Biochemist: A cysteine following three serines marks a loop in this site on the target, a putative Se/S carrier protein-like domain-containing protein from the Terrabacteria group.

The target sequence is MTYLVTFFSHFGAMSFRRLCREKNVEVELMPVPRFLSSSCGTCARFSDLKGLRIDEWPEEVERVVQLTDETTGSFVELYKAHGL

The starting minibinder is MKPKLKNVEVFGDSEKDKKGIYNSLYIFVIKSKDYTEEELKEGVLYILKEYFGIDKEPKSFTVYYNEEHESYFVYVSVDSDKEYTLEQVKNLN

How do they meet?

Structural biologist: The binder lays its strands against the target's helix carrying H10, M14 and R18, and reaches over to the target's P31 and the loop around that cysteine, C40. All the structures here are computational predictions, and each effect is calculated at their binding interface rather than measured.

Biochemist: What does I27Q do on the binder's second strand?

Structural biologist: It is predicted to bind far worse than the start. I27 rests against the target's H10 and M14, whereas the glutamine variant has no reliable pose. A polar amide probably suits that largely nonpolar contact poorly.

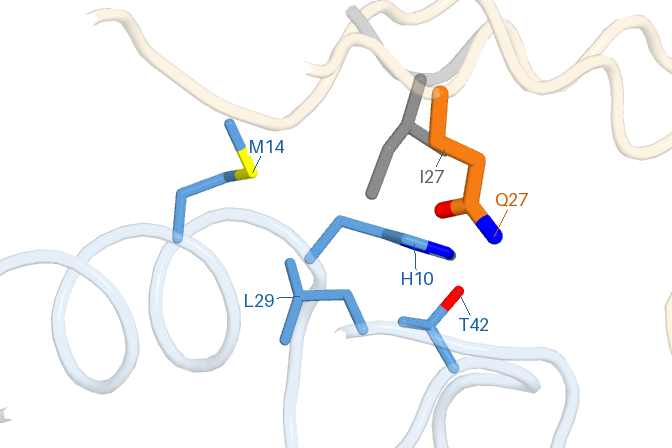
I27Q is laid onto the earlier design's pose, with the old side chain gray, the new one orange, and target residues H10, M14, L29 and T42 blue. In every panel, a dashed line is a polar contact in that particular model; the description keeps to bonds found in a majority of the models.

Biochemist: And Y75M, on the fourth strand?

Structural biologist: That swap is predicted to destabilize the complex greatly. The binder's Y75 lies against the target's M30 and P31 and hydrogen bonds to T42. With methionine, the binder cannot be placed with confidence, perhaps because a flexible chain supplies neither the flat ring nor the hydroxyl.

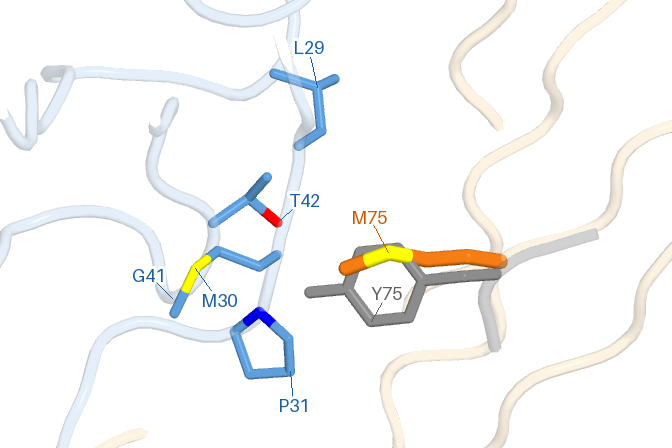
Y75M is shown with target residues M30, P31 and T42.

Biochemist: How does Y75L fare?

Structural biologist: It is predicted to bind far worse, again without a trustworthy pose. Leucine is hydrophobic but cannot reproduce tyrosine's hydrogen bond to the target's T42, which suggests that nonpolar bulk alone is insufficient here.

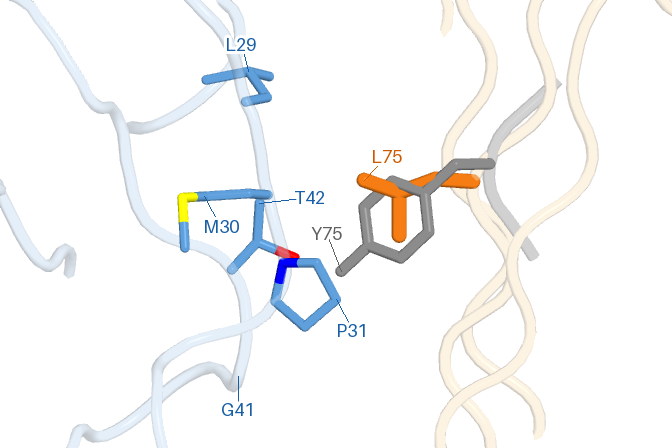
Y75L appears beside the target's M30, P31 and T42.

Biochemist: What about I27N?

Structural biologist: A large destabilization is predicted. The binding arrangement is too uncertain to show what replaces isoleucine's contacts with the target's H10 and M14. Asparagine is shorter than glutamine, so their shared polarity is a plausible cause.

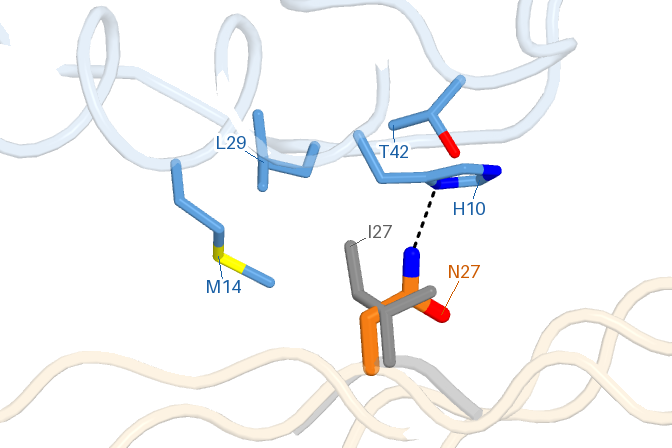
I27N is drawn with target residues H10, M14, L29 and T42.

Biochemist: What happens with E15K and I27Y together?

Structural biologist: The pair is predicted to bind worse. On the binder's first strand, E15 forms a salt bridge with the target's R21; K15 instead leans on that arginine and hydrogen bonds to its backbone. Y27 keeps contact with the target's H10 and M14, reaches T42, and hydrogen bonds to H10 and T42. The lost charge pairing or the bulkier ring may outweigh these gains, but the swaps cannot be judged separately.

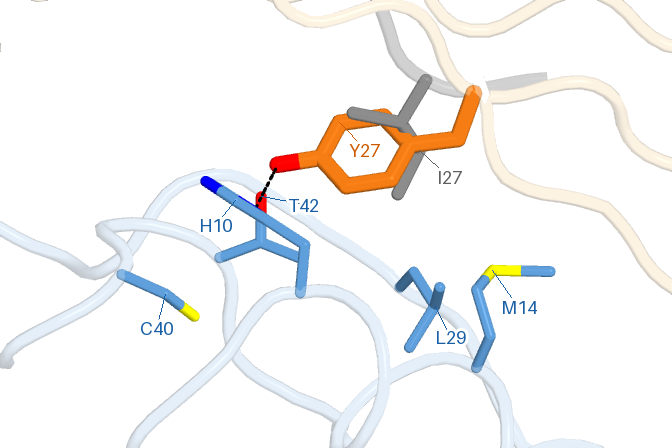
I27Y is shown among the target's H10, M14, C40 and T42.

Biochemist: And D13R, on the first strand?

Structural biologist: It is predicted to destabilize the complex. The binder's D13 forms a salt bridge with the target's R18. Arginine trades that for packing against the target's M14 and a hydrogen bond to S15. A positive charge seems a poor exchange beside this arginine-rich helix.

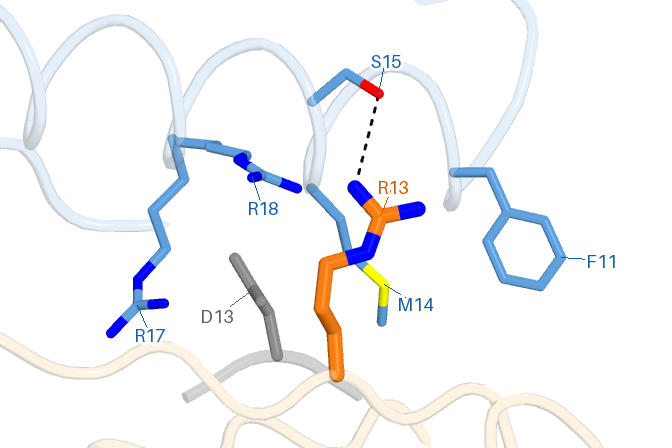
D13R appears with target residues M14, S15, R17 and R18.

Biochemist: What does Y75N give?

Structural biologist: This variant is predicted to bind far worse, and no dependable pose emerges. Asparagine can form hydrogen bonds, but is probably too short to cover the target's M30 and P31 and reach T42 as tyrosine does.

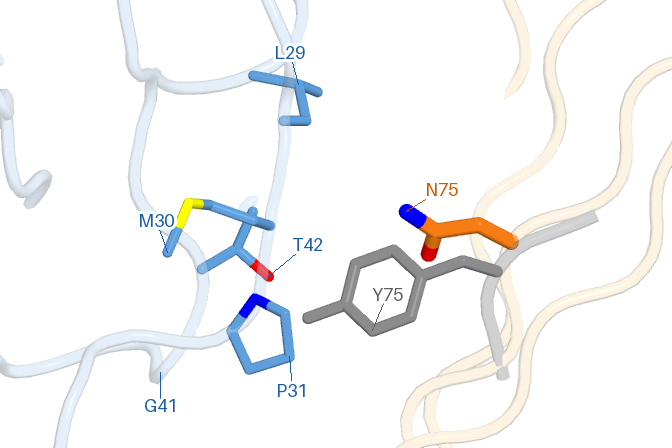
Y75N is drawn beside the target's M30, P31 and T42.

Biochemist: How about I27L?

Structural biologist: It is predicted to bind worse, so the start remains the running best. Leucine retains the contact with the target's H10 but loses M14, and the binder's H69 loses its hydrogen bond to the backbone of the target's S39. Since leucine and isoleucine are isomers, shape appears to matter alongside hydrophobicity.

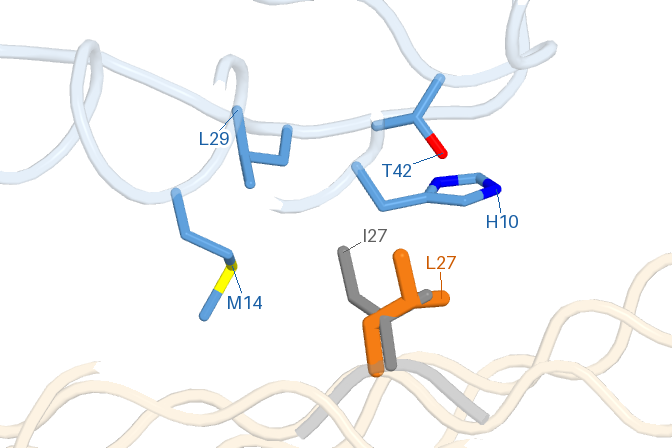
I27L is shown with target residues H10, M14, L29 and T42.

Biochemist: What does F73I do on the fourth strand?

Structural biologist: It is predicted to bind better and becomes the running best. Isoleucine sits against the target's H10 and G41, just as phenylalanine does. In the nearby binder loop, E68 gains a hydrogen bond to the target's S37, and H69 gains one to the backbone of S38 while losing contact with C40. The smaller side chain may let the loops settle together differently.

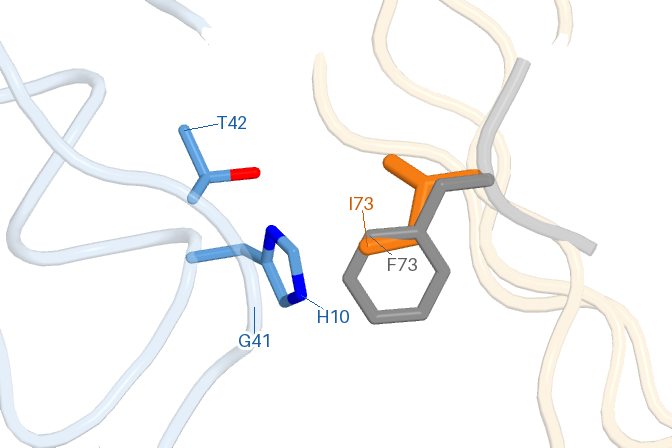
F73I appears beside the target's H10, G41 and T42.

Biochemist: On that background, what about E68V with H69D?

Structural biologist: Together they are predicted to destabilize the complex greatly. V68 has no lasting target contact in place of glutamate's hydrogen bond to S37. D69 only grazes the target's S39, losing histidine's bonds to the S38 and S39 backbone. These polar links between the loops look important, though neither swap can be blamed alone.

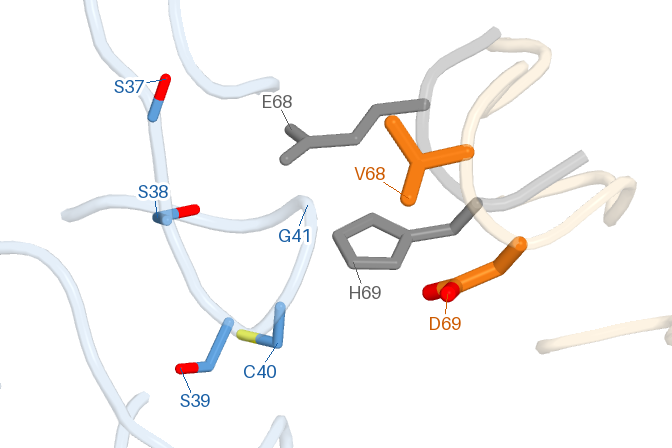
E68V and H69D are drawn with the target's S37, S38, S39 and C40.

Biochemist: And N66D, on the third strand?

Structural biologist: It is predicted to bind about as well as the running best, and is not kept. Either side chain merely brushes the target's G41. Elsewhere, the binder's H69 regains contact with the target's C40, while the backbone of the binder's S14 loses a hydrogen bond to the target's R18.

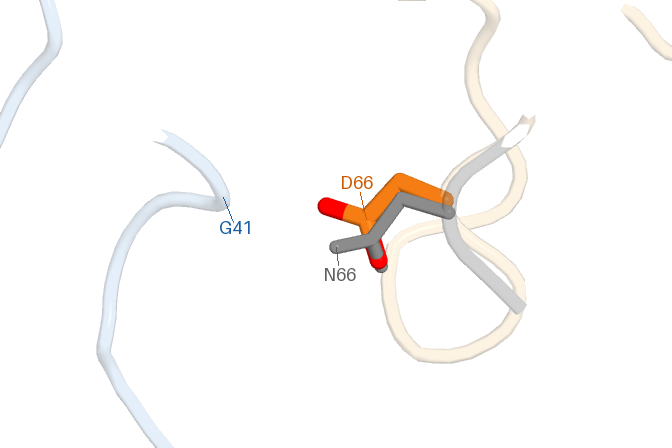
N66D is shown near target residue G41.

Biochemist: How does D13L fare?

Structural biologist: It is predicted to bind far worse. Leucine still touches the target's R18 but cannot form aspartate's salt bridge. Taken with D13R, this suggests that the negative charge is what counts at this binder position.

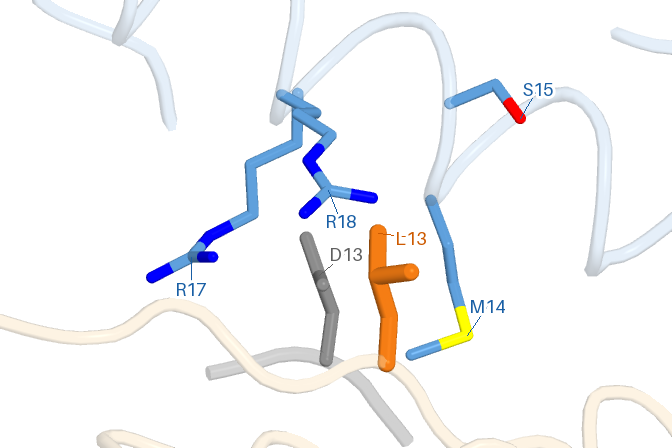
D13L appears with the target's M14, S15, R17 and R18.

Biochemist: What about G12I, next door on the first strand?

Structural biologist: That swap is predicted to stabilize the complex, and joins F73I in the running best. Glycine and isoleucine both make only glancing contact with the target's M14, so the contacts do not explain the gain. One possibility is that a beta-branched residue steadies the strand better than flexible glycine.

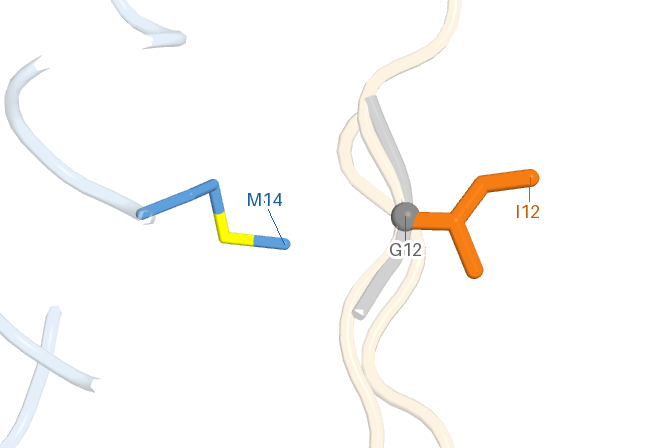
G12I is drawn near target residue M14.

Biochemist: And I12F at the same position?

Structural biologist: It is predicted to bind worse, so isoleucine stays. Phenylalanine also just skims the target's M14, leaving no clear explanation in the contacts. A larger hydrophobic side chain is apparently no advantage in itself.

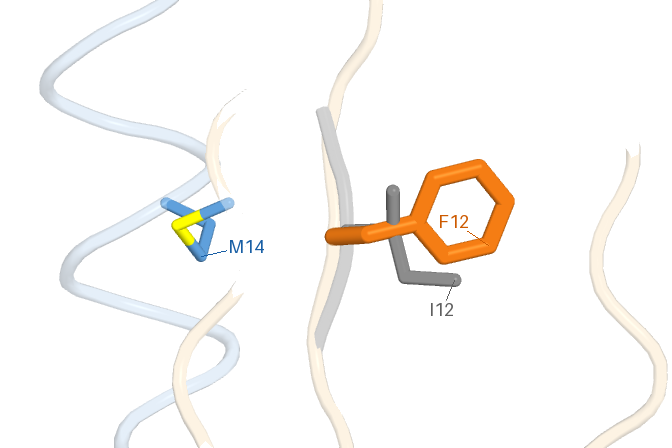
I12F is shown beside the target's M14.

Biochemist: What does Y75G do?

Structural biologist: The complex is predicted to be greatly destabilized. In the running best, Y75 lies on the target's P31 and hydrogen bonds to T42. Glycine has no side chain to do either and makes no persistent target contact; it may also loosen the strand.

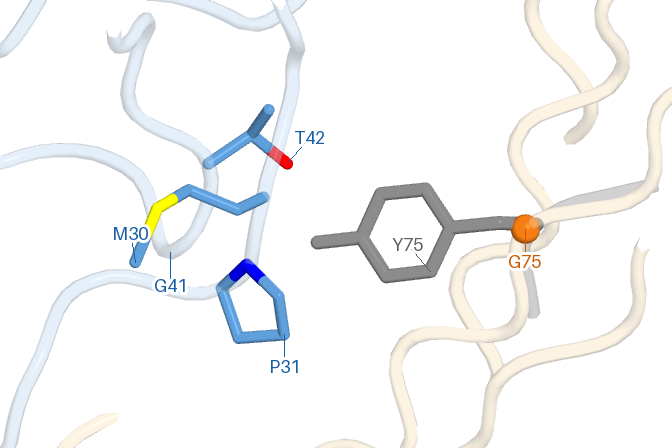
Y75G appears with target residues M30, P31 and T42.

Biochemist: What happens when N66D comes with S71Y?

Structural biologist: The variant is predicted to bind better, and both swaps enter the running best. On the binder's fourth strand, S71 has no consistent target contact, whereas Y71 presses against the target's H10 and hydrogen bonds to it and to the backbone of G41. D66 still scarcely meets the target's G41. Since N66D alone makes little difference on an earlier background, tyrosine is the likelier source of the gain, although it is never tested alone.

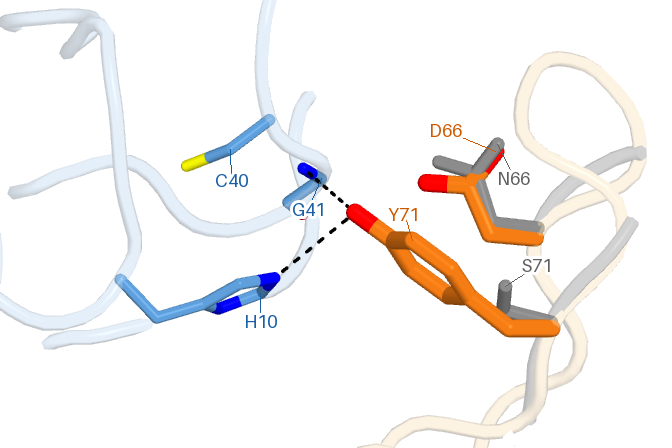
N66D and S71Y are drawn with the target's H10, C40 and G41.

Biochemist: How about I12M?

Structural biologist: It is predicted to bind worse and is not kept. Like isoleucine, methionine hardly touches the target's M14, and it also grazes R18. The binder's D13 gains a salt bridge to the target's R17, but the binder's S14 and T85 lose contacts with R18, and its L86 leaves the target's F11. The effect may be indirect, as methionine, phenylalanine and glycine all lack isoleucine's beta branch.

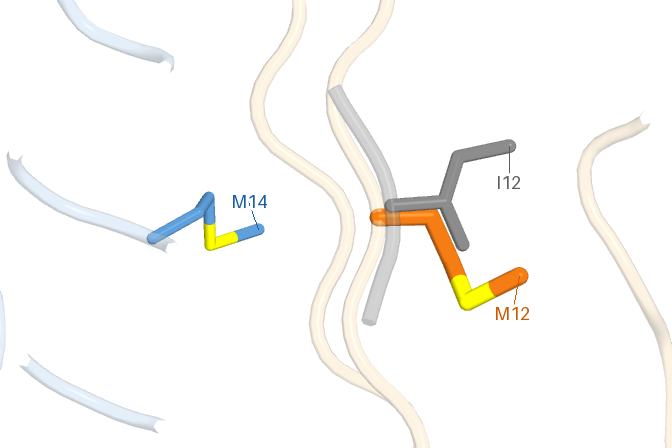
I12M is shown near target residue M14.

Biochemist: Which design comes out best overall?

Structural biologist: The one carrying G12I, N66D, S71Y and F73I. It is predicted to bind far better than the start, with a confidently modelled interface.

Its sequence is MKPKLKNVEVFIDSEKDKKGIYNSLYIFVIKSKDYTEEELKEGVLYILKEYFGIDKEPKSFTVYYDEEHEYYIVYVSVDSDKEYTLEQVKNLN

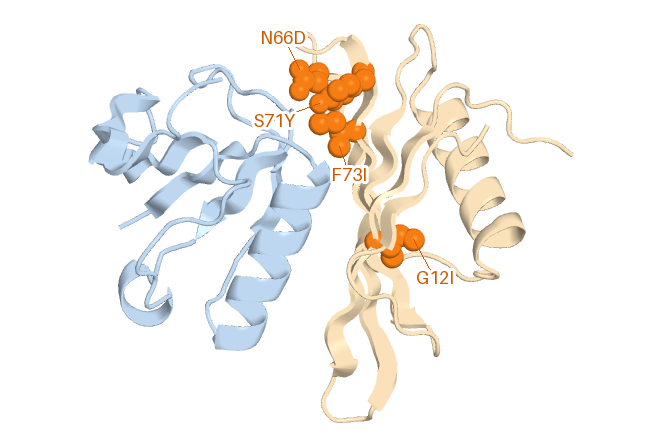
The whole final complex shows the target in pale blue and the binder in pale orange, with the side chains from G12I, N66D, S71Y and F73I as orange spheres.

Biochemist: So what does this target want from a binder?

Structural biologist: The predictions favor a closely fitted hydrophobic surface over the target's H10 and M14, with isoleucine at binder positions 27 and 73, accompanied by the binder's unvaried F11, L25, V29 and L86. They favor tyrosine where a ring can pack while its hydroxyl bonds: at binder position 75, facing the target's P31 and T42, and probably at 71, facing H10 and G41.

Around that center, they favor the binder's acidic D13 opposite the target's R18 and, less certainly, E15 opposite R21. The binder's E68 and H69 supply hydrogen bonds to the target's serine loop, and isoleucine is preferred at binder position 12 despite little direct contact. The predictions argue against replacing the binder's Y75, putting amides or even leucine at 27, removing or reversing the charge at 13, and giving up the loop's hydrogen bonds at 68 and 69 together.